Student: The target is an HPt domain-containing protein, possibly just one domain of it: MTDKPHLDEEALAELQDVMEDEFEVLIQTYLADSRTRLDSLRQNLEAGDADAFAKTAHSFKGSCINIGAPCLGALCMEAEQAGKAGNLDEAEPIVEAIEVEFSEVTTRLKSFGEST

The starting binder is a nanobody: QVQLVETGGGSVQAGDSLTLSCAASERLSDNSILGWYRQVPGKEREPVAALLSSSRVANYADSVEGRFTISRDNAKNTMYLRMSSLKPEDTAVYYCAALVFLGPLSFESYWGQGTQVTVSS

Predicted structure:
Amino acid sequence: MTDKPHLDEEALAELQDVMEDEFEVLIQTYLADSRTRLDSLRQNLEAGDADAFAKTAHSFKGSCINIGAPCLGALCMEAEQAGKAGNLDEAEPIVEAIEVEFSEVTTRLKSFGEST
Amino acid sequence: QVQLVETGGGSVQAGDSLTLSCAASERLSDNSILGWYRQVPGKEREPVAALLSSSRVANYADSVEGRFTISRDNAKNTMYLRMSSLKPEDTAVYYCAALVFLGPLSFESYWGQGTQVTVSS
């Protein structure tokens, strides 16, 4: 149903070739930061804090765009919209989808150089 | 164009602490990745620590985790590496670097000139 890839693998392969040792730092920093943002989304949802939820989702979306993770980026956009609308009941399934997609993105990023 | 200048290097004894500073010539965007790398002559440069400019979440090489702390002061456009429990194996030239995103999957990398840290047993 979705036509968005998990990663823009062609663009990432080009980055890997030119970034050398900086590529691994990029990946590890993204993964660590994203884990923290995902934990914050859960906390904001439990606290009922729609404004913080929307702000966290917005920044998470931005980092997904930078790293070339369009599917995860789109899910973060849905979460941002739900937070802005105050629809936190709608947000629970979105956060679950983000958790699943982030796990997929993590696996692909960690094994990236082996599959290309 | 961003310029990075490291200071704070020097010679210390094993077990001592030392703090390195990296001053940027201008404020870096919130999406910048700030990092420290080190190089022993004859070996490849290796990453030591990094963080996103807008974040407090840092990552570290296994060999320094628990001993080194990266931090920043955005008001001064300065990043720090606090090194404690120094070992002779930490002897290297230390470089700071900034990876600045220009757009999706597009970036520019800036490096300092390096500062020597020497740890004697």
């Amino acid at each position: 149903m979705t036509d968005k890839p998990h990663l823009d693998e062609e663009a990432l392969a080009e980055l890997q070739d030119v970034m050398e040792d900086e590529f691994e730092v990029l990946i590890q920093t993204y993964l660590a930061d994203s884990r923290t943002r995902l934990d914050s989304l859960r906390q904001n949802l439990e606290a009922g804090d729609a404004d913080a939820f929307a702000k966290t989702a917005h920044s998470f979306k931005g980092s997904c765009i930078n790293i070339g993770a369009p599917c995860l980026g789109a899910l973060c956009m849905e979460a941002e919209q739900a937070g802005k609308a105050g629809n936190l009941d709608e947000a629970e399934p979105i956060v679950e989808a983000i958790e699943v997609e982030f796990s997929e993105v993590t696996t692909r990023l960690k094994s990236f150089g082996e599959s290309t | 164009q961003v310029q990075l200048v490291e200071t704070g290097g020097g010679s210390v004894q094993a077990g001592d602490s030392l703090t390195l500073s990296c001053a940027a010539s201008e404020r870096l965007s919130d999406n910048s990745i700030l990092g420290w790398y080190r190089q022993v002559p004859g070996k490849e440069r290796e990453p030591v620590a990094a963080l996103l400019s807008s974040s407090r979440v840092a990552n570290y090489a296994d060999s320094v985790e628990g001993r080194f702390t990266i931090s920043r002061d955005n008001a001064k456009n300065t990043m720090y590496l606090r090194m404690s429990s120094l070992k002779p194996e930490d002897t290297a030239v230390y470089y700071c670097a900034a990876l600045v995103f220009l757009g999706p999957l597009s970036f520019e990398s800036y490096w300092g000139q390096g500062t020597q840290v020497t740890v004697s047993s």

Where do they meet?

Tutor: On a mostly helical surface, with residues numbered sequentially along each chain. The binder's CDR3 covers target Leu15, Met19, Leu26 and the stretch from Ile65 to Gly68. CDR1 and CDR2 lie around target Thr29, while the framework meets target Asp21, Glu22 and Val25. All structures and binding effects here are computed and would need experimental confirmation.

Student: What do the binder mutations I33L and S54L do?

Tutor: Together they are predicted to be harmful. Leu33 still touches target Leu26 and Thr29, and Leu54 gains a backbone hydrogen bond to target Arg37. However, binder Tyr37 and Leu99 lose packing, which may outweigh that gain.

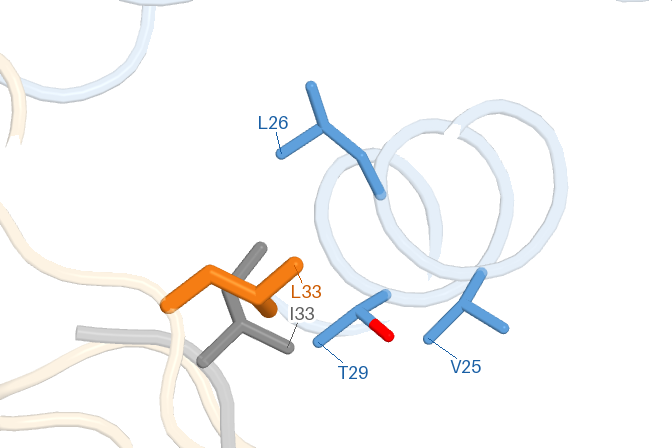
I33L beside target Val25, Leu26 and Thr29, with the old side chain gray, the new one orange and target residues blue. The close-ups each come from a single predicted structure, whose polar contacts are dashed; the text goes by what most predictions agree on, which may be fewer bonds.

Student: And V57Q with P104M?

Tutor: This variant is predicted to be very harmful. Val57 rests on target Ala32 and Thr36, and Pro104 on target Ile65. Longer, flexible replacements may fit poorly, but the complex is too uncertain to show their contacts.

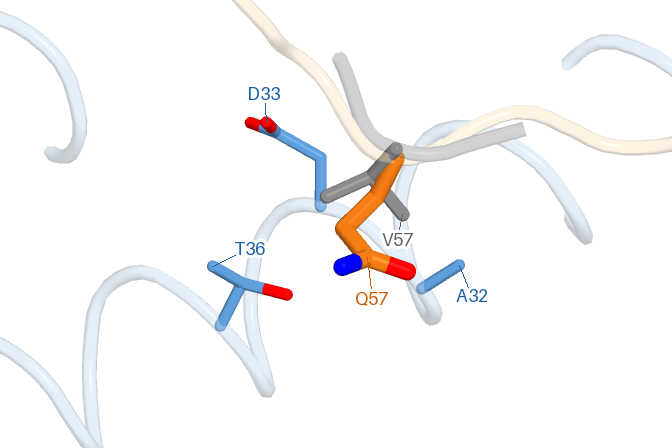
V57Q near target Ala32, Asp33 and Thr36.

Student: How about N31S, F101L and F107I?

Tutor: They are predicted to be very harmful, leaving no reliable binding arrangement. In the parent sequence, Asn31 only grazes the target, whereas Phe101 covers target Leu26 and Asn66, and Phe107 covers target Leu15 and Met19. Losing both rings may remove too much packing.

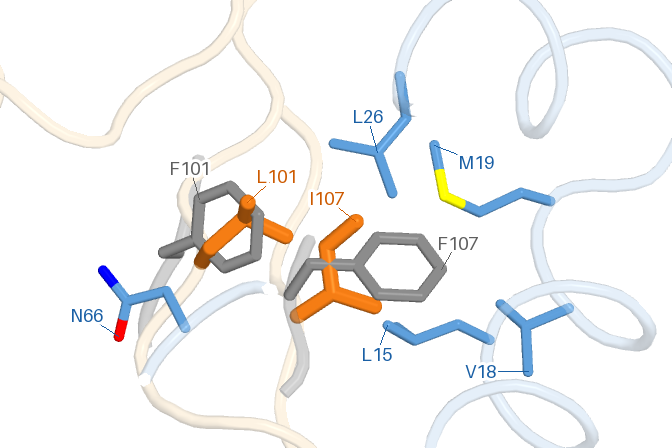
F101L and F107I with target Leu15, Val18, Met19, Leu26 and Asn66.

Student: What about L51P with F101Y?

Tutor: The pair is predicted to be very harmful. Leu51 just brushes target Thr29, but proline could distort its strand, and Tyr101 adds a hydroxyl near target Leu26. With the binder's placement unresolved, both explanations are guesses.

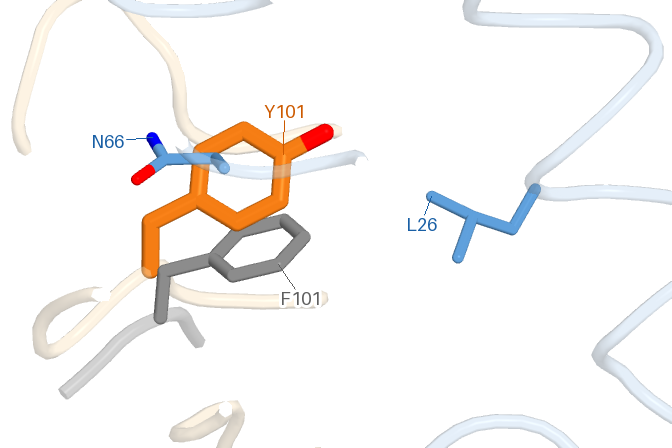
F101Y beside target Leu26 and Asn66.

Student: What happens with I33V, V57A and L99I?

Tutor: The combination is predicted to be helpful and becomes the parent sequence. Val33 keeps target Thr29 but releases Leu26, Ala57 trades target Thr36 for Asp33, and Ile99 keeps target Met19 while trading Leu26 for Glu22. Binder Ser54 also gains a hydrogen bond to target Arg37. Compact side chains may seat the binder better, though no single mutation can take the credit.

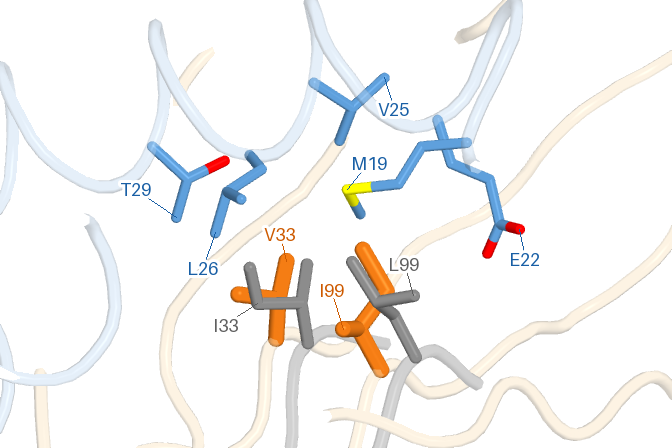
L99I and I33V with target Met19, Glu22, Val25, Leu26 and Thr29.

Student: From there, S55R and F107W?

Tutor: These are predicted to be very harmful. Ser55 hydrogen-bonds to target Asp33, and Phe107 sits against target Leu15, Val18 and Met19. Both replacements may be too bulky, though their contacts cannot be established.

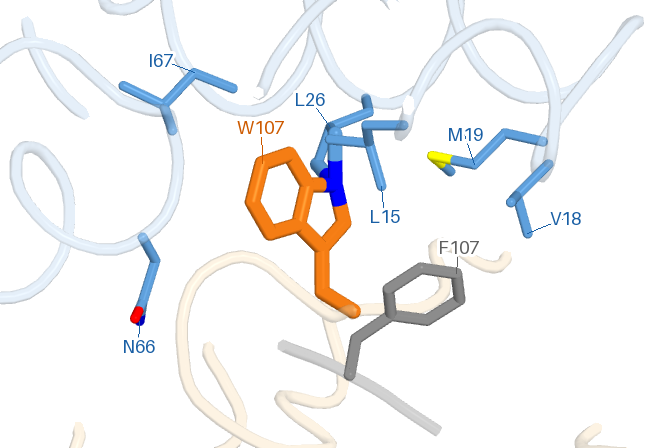
F107W near target Leu15, Val18, Met19, Leu26 and Asn66.

Student: And N31V with L105Y?

Tutor: That is predicted to be very harmful, with no dependable complex. Valine cannot reproduce Asn31's side-chain hydrogen bond to target Arg37. Tyrosine may also disturb Leu105's fit against target Ala11, Ile67 and Gly68.

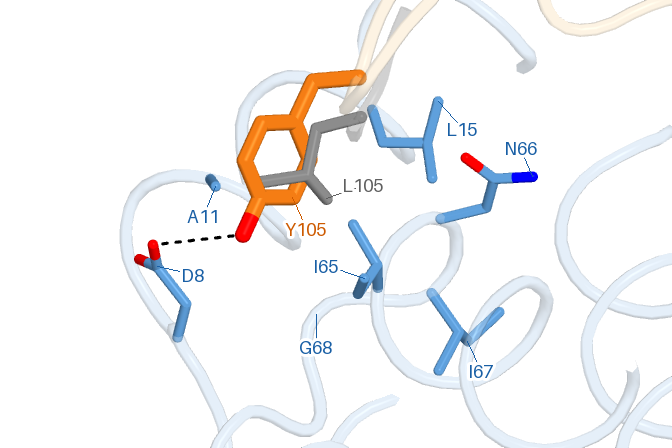
L105Y near target Asp8, Ala11, Asn66, Ile67 and Gly68.

Student: How do N31D, L52R and F101Q fare?

Tutor: The trio is predicted to be very harmful. Asp31 puts a charge near target Arg37, while the other mutations replace hydrophobic contacts with polar groups, including Leu52's contact with target Thr29 and Asp33. Lost packing is plausible, but the new interface is unresolved.

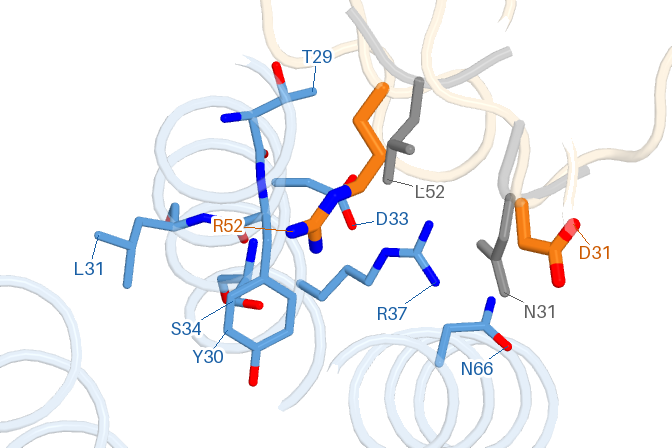
L52R and N31D laid onto the parent's pose, near target Thr29, Asp33, Arg37 and Asn66.

Student: What of V33S, S54T and F101L?

Tutor: They too are predicted to be very harmful. Serine offers target Thr29 less hydrophobic surface than Val33, threonine adds a branch near target Arg37, and leucine shrinks the cover over target Leu26. No trustworthy structure emerges to separate these effects.

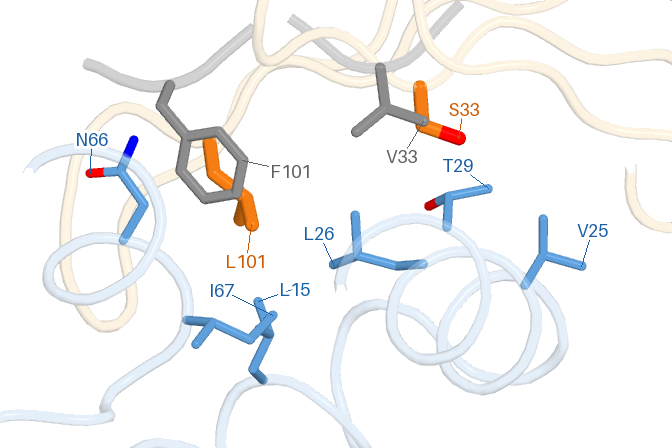
F101L and V33S with target Val25, Leu26, Thr29 and Asn66.

Student: Suppose we combine S54G, I99F and S109N.

Tutor: That variant is predicted to be very harmful. Glycine removes the hydroxyl facing target Arg37. Ile99 and Ser109 both meet target Glu22, so enlarging both could cause crowding, although where they end up is unclear.

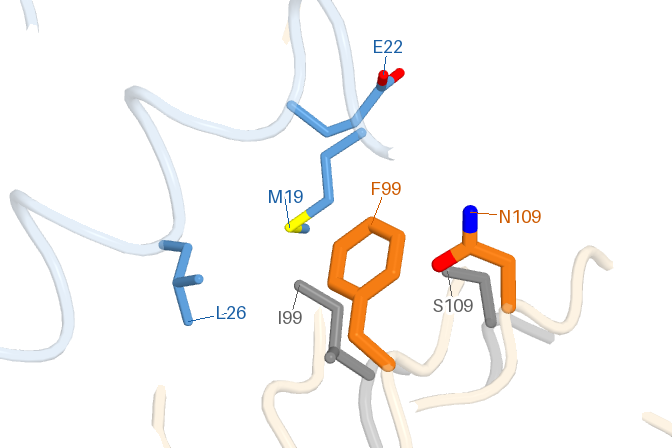
I99F and S109N beside target Met19, Glu22 and Leu26.

Student: And S55K, P104Q and F107Y?

Tutor: The set is predicted to be very harmful, and its docking is uncertain. Lysine replaces a short hydrogen-bonding partner of target Asp33, glutamine removes the rigid proline against target Ile65, and tyrosine adds a hydroxyl near target Met19. The responsible change is unknown.

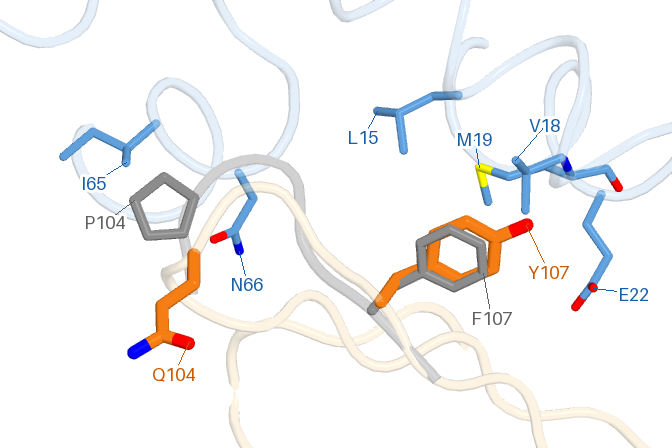
F107Y and P104Q laid onto the parent's pose, near target Leu15, Val18, Met19 and Ile65.

Student: What about N31T, A57R and F101L?

Tutor: These are predicted to be very harmful, again without interpretable contacts. Threonine may not reach target Arg37 as Asn31 does, arginine may crowd Ala57's spot against target Ala32, and leucine removes the ring beside target Leu26.

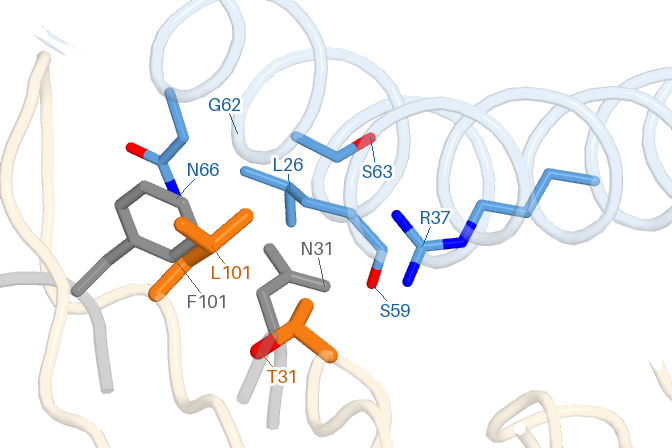
N31T and F101L near target Leu26, Arg37, Ser63 and Asn66.

Student: How do L51I, S55A and G103H compare?

Tutor: They are predicted to be very harmful. Ala55 loses the hydrogen bond to target Asp33, and binder Leu52 slips off target Thr29. Ile51 remains peripheral, and His103 loses glycine's faint contact with target Asn66. A loosened CDR2 may explain some of the drop.

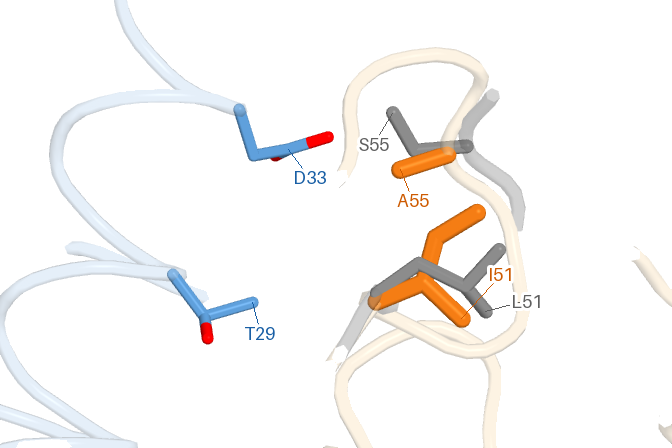
S55A and L51I with target Thr29 and Asp33.

Student: And F101L with F107Y?

Tutor: This pair is predicted to be harmless, about level with the parent sequence, which stays. Leu101 gives up target Leu26, but Tyr107 picks it up in place of Val18 and hydrogen-bonds to the backbone of target Asn66. That may compensate, even with Ser54's bond to target Arg37 gone.

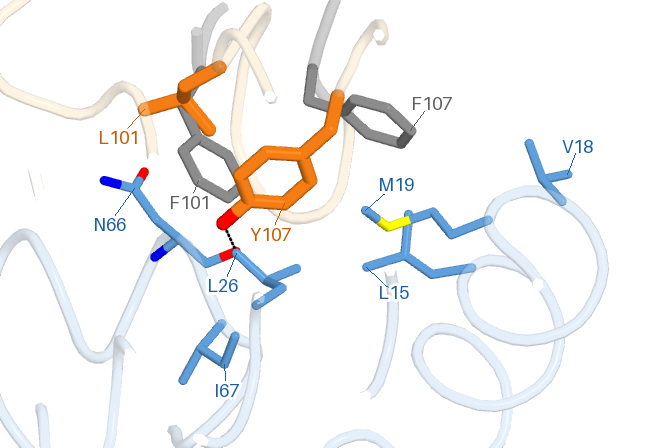
F107Y and F101L with target Leu15, Val18, Met19, Leu26 and Asn66.

Student: What do S54T and L105Y do?

Tutor: They are predicted to be harmful. Thr54 loses the hydrogen bond to target Arg37. Tyr105 gains one to target Asp8, but gives up target Ile67 and the backbone pairing with Asn66, suggesting that the ring displaces the loop.

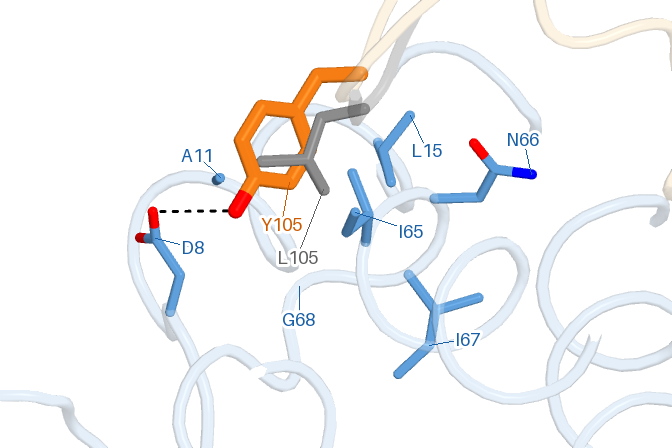
L105Y with target Asp8, Ala11, Asn66, Ile67 and Gly68.

Student: And S54G with F107Y?

Tutor: This variant is predicted to be helpful, so both mutations enter the parent sequence. Gly54 gives up target Arg37, and Tyr107 covers the same target Leu15, Val18 and Met19 as phenylalanine. The contacts don't explain the gain.

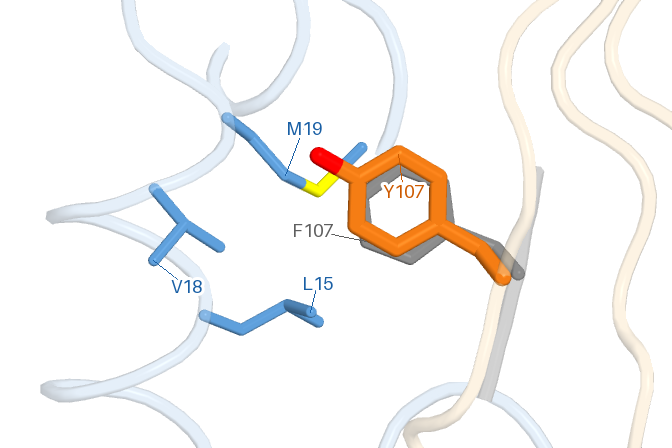
F107Y against target Leu15, Val18 and Met19.

Student: How about A50Y and F101N?

Tutor: They are predicted to be harmless, with too little difference to replace the parent sequence. Tyr50 adds packing on target Val25 and Gln28. Asn101 loses target Leu26 but hydrogen-bonds to Asn66, and binder Tyr107 reaches both. Lost contacts from binder Asn31 and Asn59 may offset those gains.

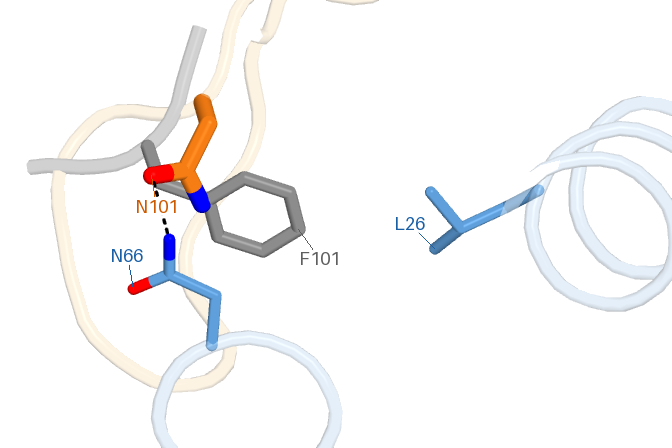
F101N beside target Leu26 and Asn66.

Student: What happens with L51F, A58G and L105K?

Tutor: The combination is predicted to be very harmful. Positions 51 and 58 still only skim the target. Lys105 forms a salt bridge with target Glu14 but abandons most of leucine's packing and the backbone bond to target Asn66, while binder Pro104 leaves target Ile65. One exposed charge pair seems a poor substitute.

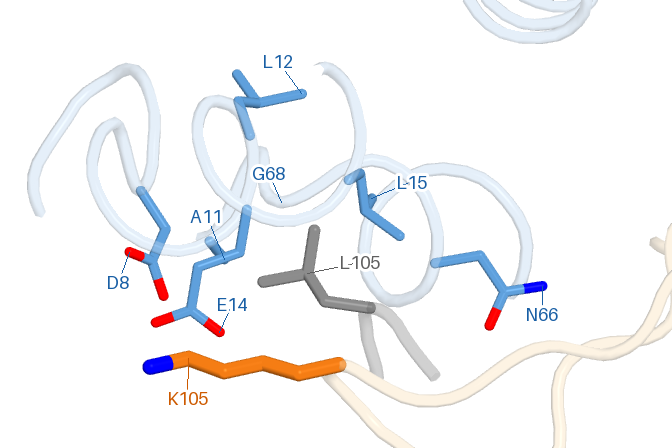
L105K near target Asp8, Ala11, Leu12, Glu14 and Asn66.

Student: And N31D with R56P?

Tutor: These are predicted to be helpful and are carried forward. Asp31 exchanges asparagine's packing on target Ser63 for a hydrogen bond to target Asn66. Position 56 makes no lasting contact before or after, though proline might stiffen CDR2. Either could contribute.

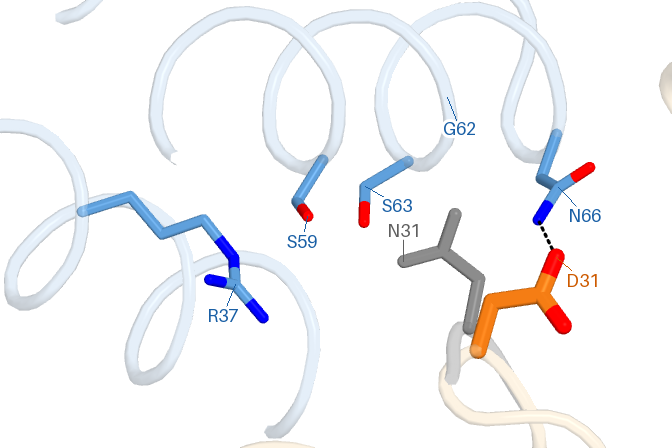
N31D near target Arg37, Ser63 and Asn66.

Student: Which design is best overall?

Tutor: That one, with a confidently modelled interface and much better predicted binding than the start. It carries N31D, I33V, S54G, R56P, V57A, L99I and F107Y: QVQLVETGGGSVQAGDSLTLSCAASERLSDDSVLGWYRQVPGKEREPVAALLSGSPAANYADSVEGRFTISRDNAKNTMYLRMSSLKPEDTAVYYCAAIVFLGPLSYESYWGQGTQVTVSS

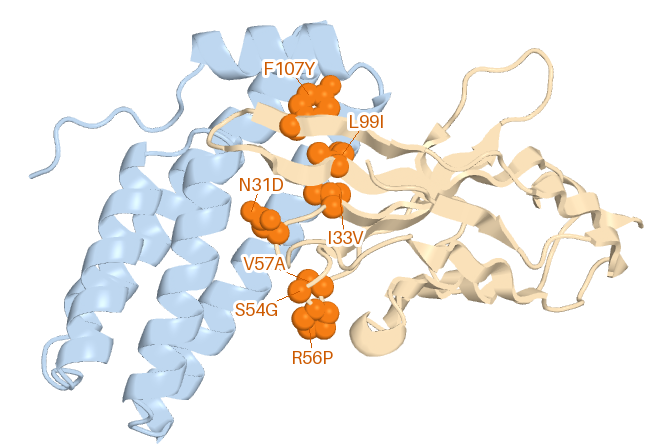
The final complex, with the target pale blue, the binder pale orange and side chains that differ from the start as orange spheres.

Student: So what does this target want?

Tutor: The predictions favor a largely hydrophobic CDR3. Leu105 fits among target Ala11, Leu12, Ile67 and Gly68 while its backbone pairs with Asn66. Pro104 meets target Ile65, and tyrosine or phenylalanine at 107 covers target Leu15, Val18 and Met19. Phe101 covers target Leu26, though smaller residues are tolerated in two variants where Tyr107 takes over that contact.

They also favor compact Val33, Ala57 and Ile99, with Leu52 against target Thr29. Short polar side chains supply hydrogen bonds: binder Asp31 to target Asn66, Ser55 to Asp33, Asn59 to Thr29 and Ser109 to Glu22. The framework's Arg45 pairs with target Asp21, and its Tyr37 and Pro47 cover target Val25.

They disfavor replacing Pro104 or Leu105, putting isoleucine or tryptophan at 107, and placing long, positively charged side chains at 52, 55 or 57, despite the nearby target Asp33. Every variant changes several residues, so these preferences are inferred from combinations.